# A nanobody against a bacterial DUF4440 protein

An arginine sits on a strand of our target, a bacterial DUF4440 domain-containing protein, just ahead of a helix and a lysine-bearing loop. Its side chain offers both a positive charge and a flat face. What should a nanobody set against such a surface?

Target sequence: MPSTQTGKETAVSAAVEALRKAMVAGDKAVLEKLAMDELSYGHSSGRLENKAEFIATLTSGKAGFSAIELGDQTVNVVDKIALVRHVFNGTRRKEGDKMKLAILTVWLQQPDQWKLLARQAARL

Starting nanobody: EVQLVESGGGLVQAGGSLGLSCSASGLTVSTYSNGWYRQAPGKQREFVARIFTDGYTVYADTVKGRFTISRDNAKNTVYLQMNSLKPEDTAVYYCSSRRAYGGEYWGQGTLVTVSS

Predicted structure:
Amino acid sequence: MPSTQTGKETAVSAAVEALRKAMVAGDKAVLEKLAMDELSYGHSSGRLENKAEFIATLTSGKAGFSAIELGDQTVNVVDKIALVRHVFNGTRRKEGDKMKLAILTVWLQQPDQWKLLARQAARL
Amino acid sequence: EVQLVESGGGLVQAGGSLGLSCSASGLTVSTYSNGWYRQAPGKQREFVARIFTDGYTVYADTVKGRFTISRDNAKNTVYLQMNSLKPEDTAVYYCSSRRAYGGEYWGQGTLVTVSS
């Protein structure tokens, strides 16, 4: 029942966790369901991906992360928009090294779920 | 004025190869991410490949292993080498150039027809 502020925060946090798992797994079907067609996905390097490119990167087997841990998460819901910030500790799949990133994700409430509209990372 | 001009399209038999070029003017390809998209008759435009400013490349599942995107910064040109072509690769191919903060530029397209 996501009509309350706490209920919306819980639903958004679940969507964030589903995204984390899908990114590690390279799960194309889940990534497609979690992202808006209008997705703007910004990497700490300055690369900007649309939805198709984001999914292709994470399902390539060469890019992406073998592990992602999220911490220091905050959720701010304004009507149908959620702003989520967290520290992202990722282990890069190909390189094997670790990255620590400050992440902003912007989520838009849809009839059945929250979907990712935008993401921007900055290096810590 | 920014212009992207595709060339190299044509008719090719299935199993064959074709190389596309995208010559840019009014922008420097090395400072943009450069991509190829395609649109078959009656279908929506779909992503094919992109090369980012750092040289990282990404491909649609349908073309992985068959197509290669590359860039020649000295010639200000982006390439798409297409091997093992299939009839379903028949489309108008468009190049694009995009920055994180700015518009996306598109060429007018070049037709690739793959006959069975």

All structures and binding effects here are computed predictions, not measurements. Residues are numbered sequentially along each chain, without an antibody numbering scheme. Every variant is made from, and compared with, the best design so far, called the template.

## D54A, Y56L and R98L

What happens when three binder side chains turn nonpolar? D54A and Y56L lie in CDR2, and R98L in CDR3. The starting nanobody has no reliable placement on the target, so the old residues have no known partners.

Prediction: The modelled interaction gets weaker, and the template stays. This variant cannot be placed reliably either, so contacts offer no explanation.

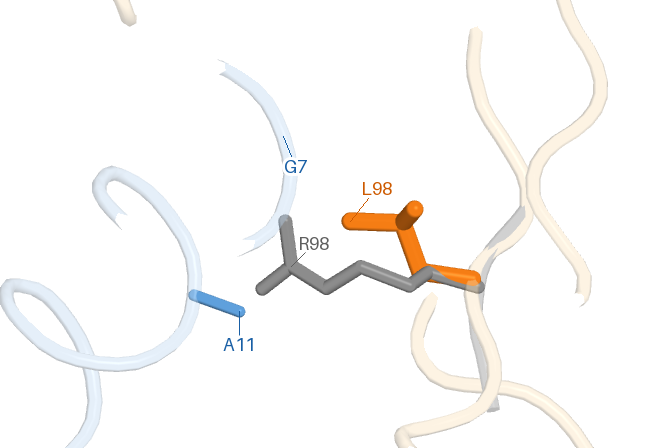
R98L near target G7 and A11, with the old binder laid onto the new pose, the old side chain gray, the new one orange and target residues blue. Throughout, dashed lines are the polar contacts of just the one model drawn; a bond that most other predictions lack is treated as absent in the text.

## V58I

Can one extra carbon matter? V58I lengthens a CDR2 valine whose contacts are likewise undefined.

Prediction: The modelled interaction strengthens, and this variant becomes the template. Binder I58 rests against E53 and T57 of the target helix. Its longer reach may help the nanobody settle there.

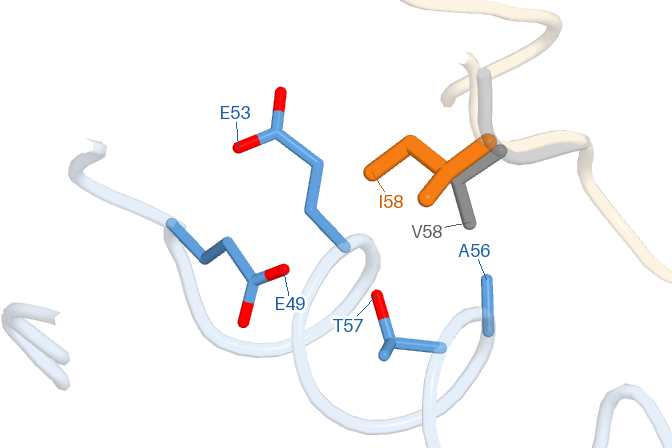
V58I with target E49, E53, A56 and T57.

## F52E

Would the target's arginine prefer an opposite charge? F52E puts an acid in place of the CDR2 phenylalanine that lies against target R47.

Prediction: The modelled interaction becomes much weaker, so we keep the template. The complex no longer has a dependable arrangement. Probably the ring supplies a surface that glutamate cannot, and target E49 may repel the new charge.

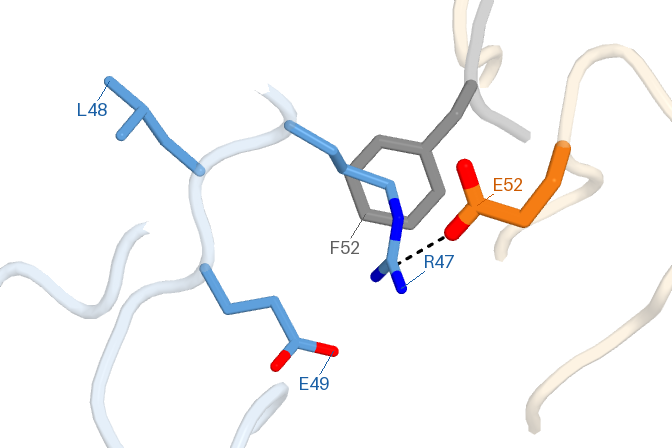
F52E with target R47, L48 and E49.

## F52W

What about a larger ring? F52W swaps the same phenylalanine, resting on target R47, for tryptophan.

Prediction: We get a stronger modelled interaction and a new template. Binder W52 touches both target R47 and E49, while binder I58 adds contact with target A56. The broad indole plausibly covers more of the strand.

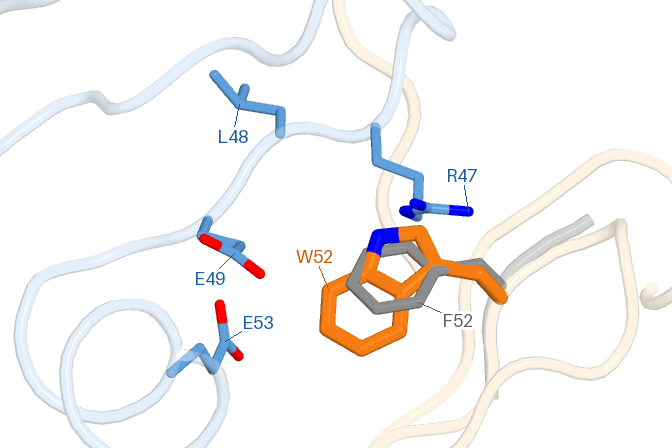
F52W with target R47, L48, E49 and E53.

## Y59H and A100H

What do two histidines bring? Y59H replaces a CDR2 tyrosine that grazes target A56, and A100H replaces a CDR3 alanine in light contact with target G46 and L48.

Prediction: The modelled interaction grows stronger, and both replacements are carried forward. Binder H59 still only grazes A56, but H100 sits against target G46. Binder W52 reaches target E53, and binder Y101 meets target L48.

Some contacts go: binder R50's packing against target E53, binder D54's salt bridge to target R47, and binder R98's hydrogen bond to the target L48 backbone. A closer fit of CDR3 may outweigh these losses, though neither histidine is tested alone.

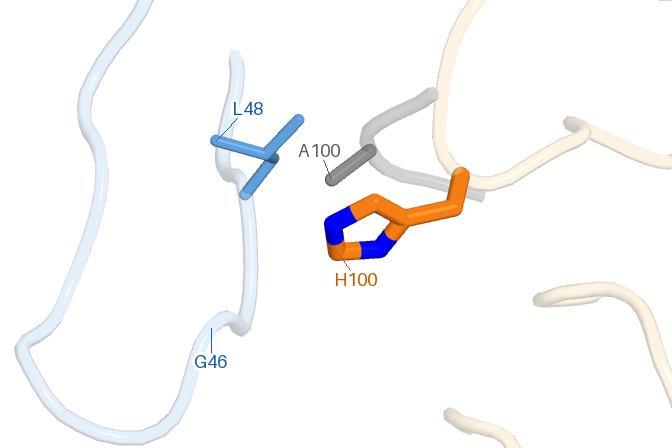
A100H with target G46 and L48.

## T31S, Y56L and H59Y

How do three changes across two loops add up? T31S alters a CDR1 residue with no lasting target contact. In CDR2, Y56L removes a ring lying against target R47, and H59Y restores tyrosine where histidine skims target A56.

Prediction: The modelled interaction is about as strong as before, and the template stands. Binder S31 stays clear of the target, L56 only brushes R47, and Y59 skims A56.

Binder D54 and R98 regain their bonds, while binder W52 and K64 lose hydrogen bonds to the backbone of target L48 and S60, respectively. These exchanges may roughly cancel.

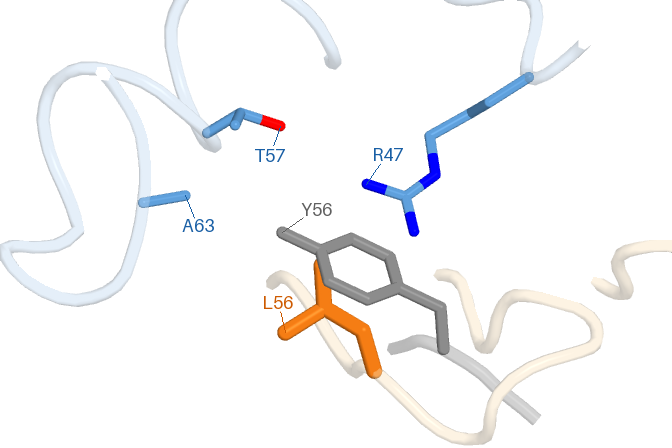
Y56L with target R47, T57 and A63.

## R50I

Can a nonpolar side chain stand in for a charge pair? R50I replaces the CDR2 arginine that forms a salt bridge with target E53.

Prediction: The modelled interaction weakens, and the replacement is set aside. Binder I50 touches E53 but cannot pair with its charge. Binder Y56 also loses target R47, and binder Y101 loses target L48. With these neighbours, isoleucine apparently fails to make up for what is lost.

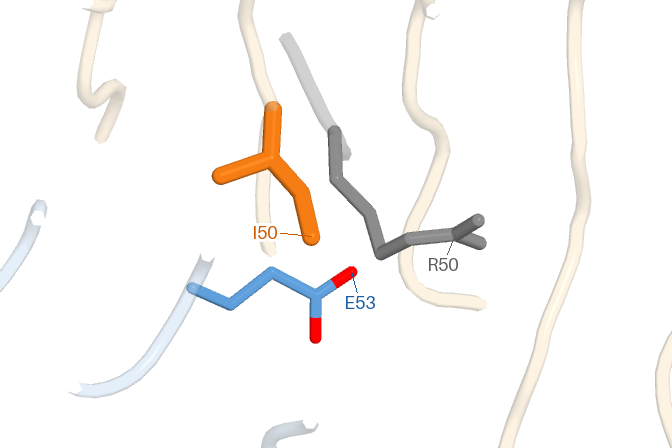
R50I with target E53.

## Y56S

Does position 56 need its ring? Y56S puts a small polar residue where the CDR2 tyrosine leans on target R47.

Prediction: Little changes in the strength of the modelled interaction, so the template remains. Binder S56 hydrogen-bonds to R47, and binder D54 recovers its salt bridge to that arginine. Polar contacts seem able to substitute for this ring.

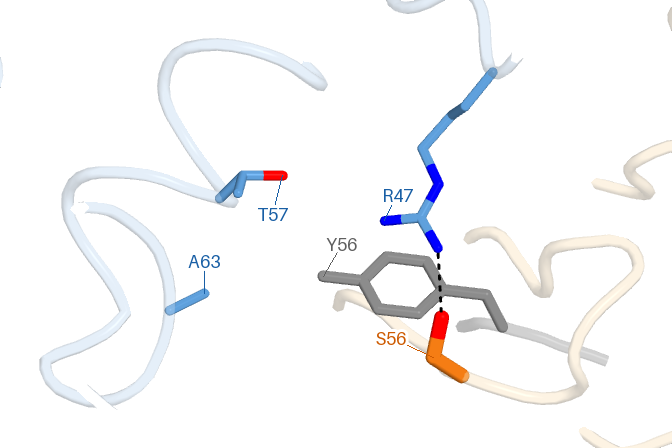
Y56S with target R47, T57 and A63.

## T31S

What does T31S do alone? It removes a methyl group from the CDR1 threonine, which has no regular partner on the target.

Prediction: The modelled interaction is essentially unchanged, as is the template. Serine finds no partner either, as we might expect away from the interface.

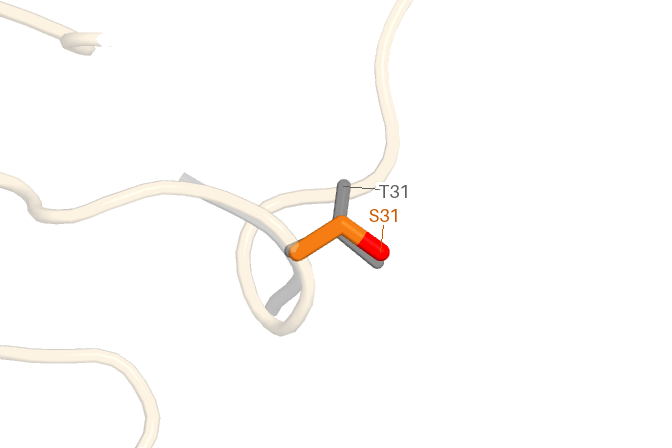
T31S, with no target residue close enough to draw.

## R50I, Y56L and T57E

How does CDR2 respond to three replacements at once? R50I removes the salt bridge to target E53, Y56L removes the ring against target R47, and T57E changes a binder threonine with no persistent target contact.

Prediction: The modelled interaction gets stronger, and all three enter the template. Binder I50 makes only slight contact with E53. Binder L56 now lies against K62 in the target loop, and binder E57 hydrogen-bonds to that lysine through its own backbone. Binder W52 gains packing against target L48, and binder R98 again bonds to the L48 backbone.

The new hold on K62 may explain the gain, but no single replacement can claim it. Since R50I alone weakens the modelled interaction, its effect may be offset or altered by its neighbours.

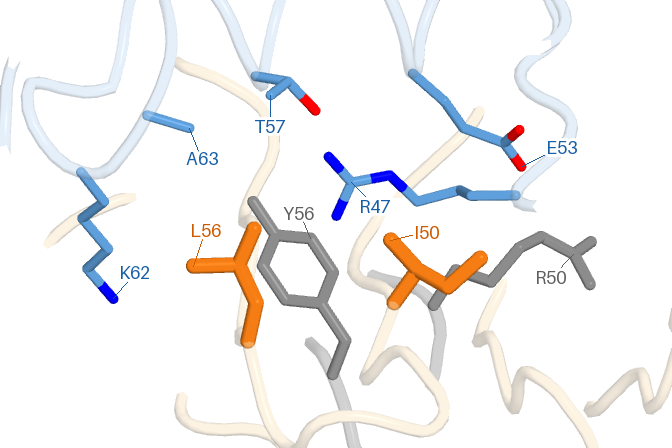
Y56L and R50I with target R47, E53, T57, K62 and A63.

## H100P

What will proline do in CDR3? H100P replaces a histidine that, in the current template, rests on target L48.

Prediction: A stronger modelled interaction results, and proline joins the template. Binder P100 fits against both target G46 and L48. Glycine has no side chain, so a compact residue may come closer to the strand here than histidine does.

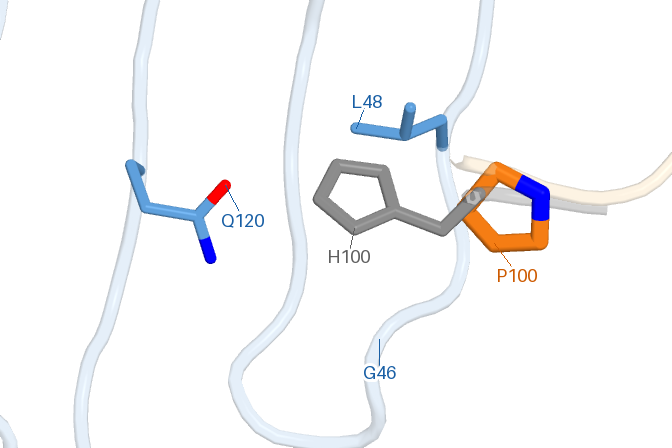
H100P with target G46, L48 and Q120.

## W52D, P100G and Y101T

Can smaller residues do the work of three rings? W52D replaces the CDR2 tryptophan spanning target R47, L48, E49 and E53. In CDR3, P100G removes the proline against target G46 and L48, and Y101T changes a tyrosine now without a stable contact.

Prediction: The modelled interaction is far weaker, and none is kept. Binder D52 touches and salt-bridges target R47 but reaches none of tryptophan's other partners. Binder G100 makes a backbone-to-backbone hydrogen bond with target G46, T101 finds no partner, and R98 loses its bond to target L48.

Lost packing is the likely cost. That echoes F52E, although the three effects cannot be separated.

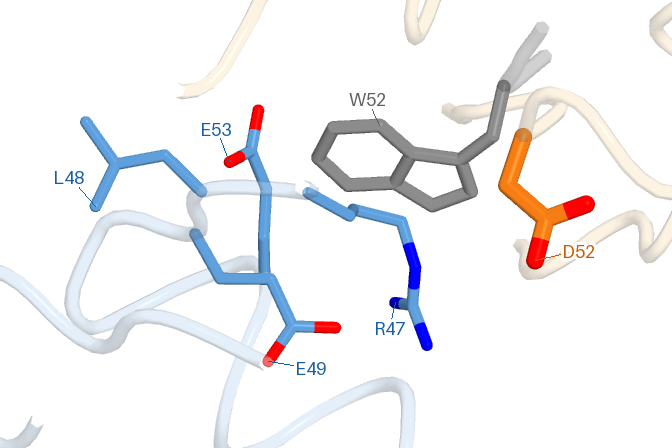
W52D with target R47, L48, E49 and E53.

## W52Y, D54S and E57P

What if position 52 changes but stays aromatic? W52Y replaces the tryptophan lying across the target strand and E53. Also in CDR2, D54S changes an aspartate that brushes target R47, and E57P changes the residue whose backbone bonds to target K62.

Prediction: The modelled interaction weakens sharply, and the template holds. Binder Y52 touches target R47 and E49 and hydrogen-bonds to target E49 and T57, but loses L48 and E53. Binder S54 has no consistent contact, while P57 keeps the bond to K62.

The narrower ring may be responsible, or proline may strain the loop. This variant cannot tell us which.

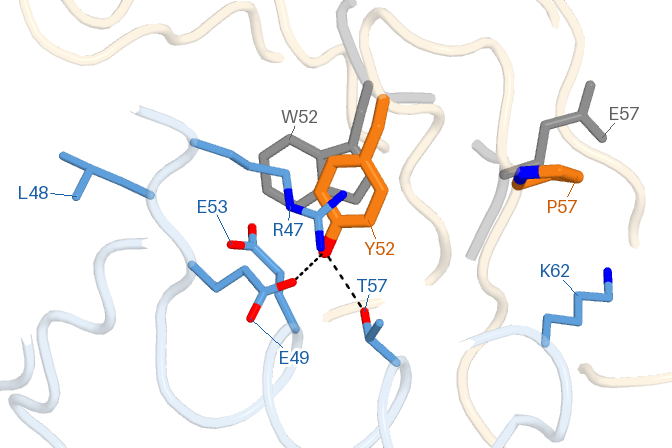
W52Y and E57P with target R47, L48, E49, E53, T57 and K62.

## L56E

Would an acid suit a spot between two positive target residues, R47 and K62? L56E replaces the CDR2 leucine lying along K62.

Prediction: The modelled interaction gets weaker, so leucine stays. Binder E56 forms a salt bridge with R47 and gives up the packing against K62. Serine is tolerated here in an earlier template, so polarity alone is an unlikely cause. In this version of the loop, the lysine contact may be worth more than a charge pair.

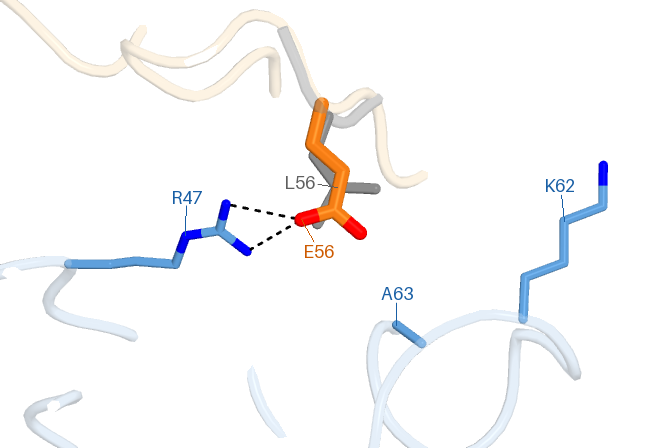
L56E with target R47, K62 and A63.

## P100N

Does position 100 depend on proline's rigidity? P100N puts asparagine in place of the CDR3 residue nestled against target G46 and L48.

Prediction: The modelled interaction holds roughly level, and proline is retained. Binder N100 touches G46 and hydrogen-bonds to its backbone. Binder Y101 gains a hydrogen bond to target Q120, while binder W52 loses packing against target L48. A close approach to G46 may matter more than rigidity.

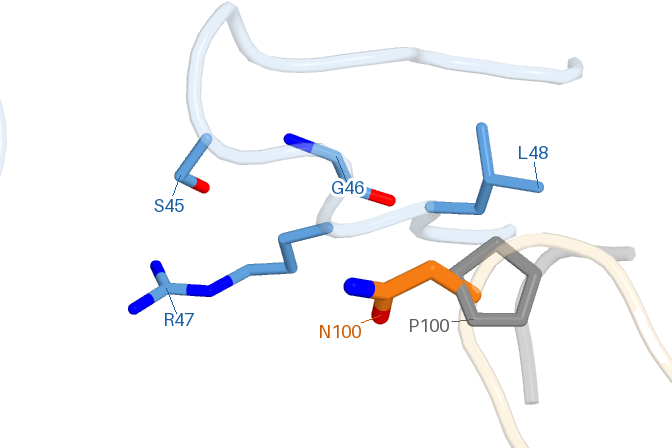
P100N with target S45, G46, R47 and L48.

## H59Y and R98T

What follows from pairing H59Y with R98T? The CDR2 histidine lightly touches target A56. The CDR3 arginine hydrogen-bonds to the backbone of target L48 and salt-bridges target E53.

Prediction: A weaker modelled interaction leaves the template in place. Binder Y59 grazes target A56 and K62, while T98 has no lasting contact. Losing an arginine that links the target's strand and helix is the likelier cause, though R98T is not tested alone.

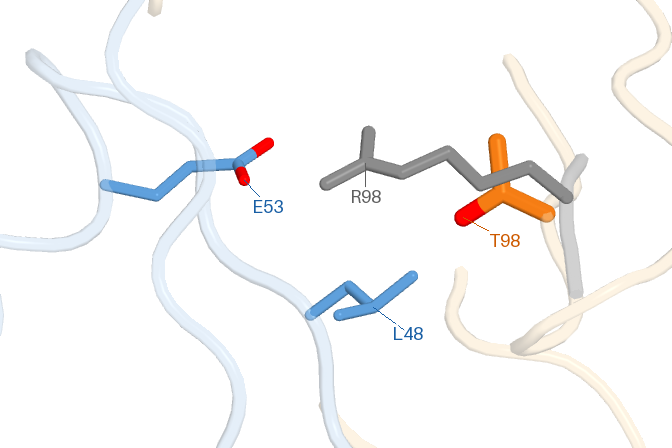
R98T with target L48 and E53.

## What this target wants from a binder

The best design overall is the template reached with H100P. Relative to the start, it carries R50I, F52W, Y56L, T57E, V58I, Y59H and A100P. Its modelled interaction is far stronger, and its interface is predicted with confidence.

Final nanobody: EVQLVESGGGLVQAGGSLGLSCSASGLTVSTYSNGWYRQAPGKQREFVAIIWTDGLEIHADTVKGRFTISRDNAKNTVYLQMNSLKPEDTAVYYCSSRRPYGGEYWGQGTLVTVSS

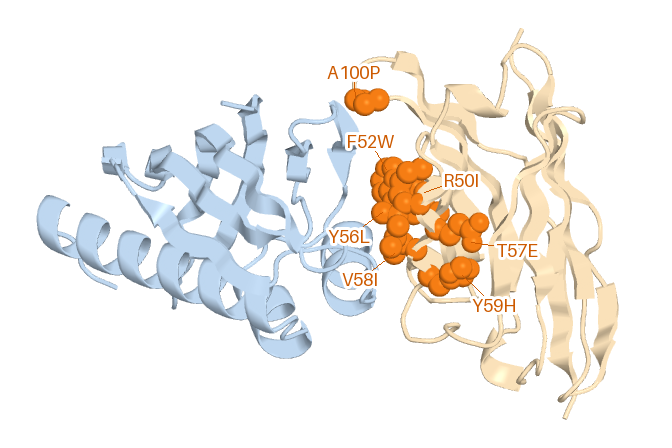
The whole final complex, with the target pale blue, the binder pale orange and side chains that differ from the start as orange spheres.

Along the target strand, the predictions favor a broad aromatic at binder position 52, with tryptophan covering R47, L48, E49 and nearby E53. They favor a compact proline or asparagine at binder 100 against target G46, and probably arginine at binder 98 to join target L48 and E53.

At the target's helix and loop, they favor isoleucine at binder 58 against A56 and T57, and leucine at binder 56 against K62, supported by the backbone of binder 57. The unchanged framework contributes too. Binder Y37 hydrogen-bonds to target E53, binder F47 lies on target A52, E53 and A56, binder D61 salt-bridges target K28, and binder K64 bonds to the backbone of target T59.

The predictions argue against placing acids at binder 52 or 56 simply to pair with target R47, and against R50I on its own. Around this arginine, they favor preserving broad, close packing over trading it for a salt bridge.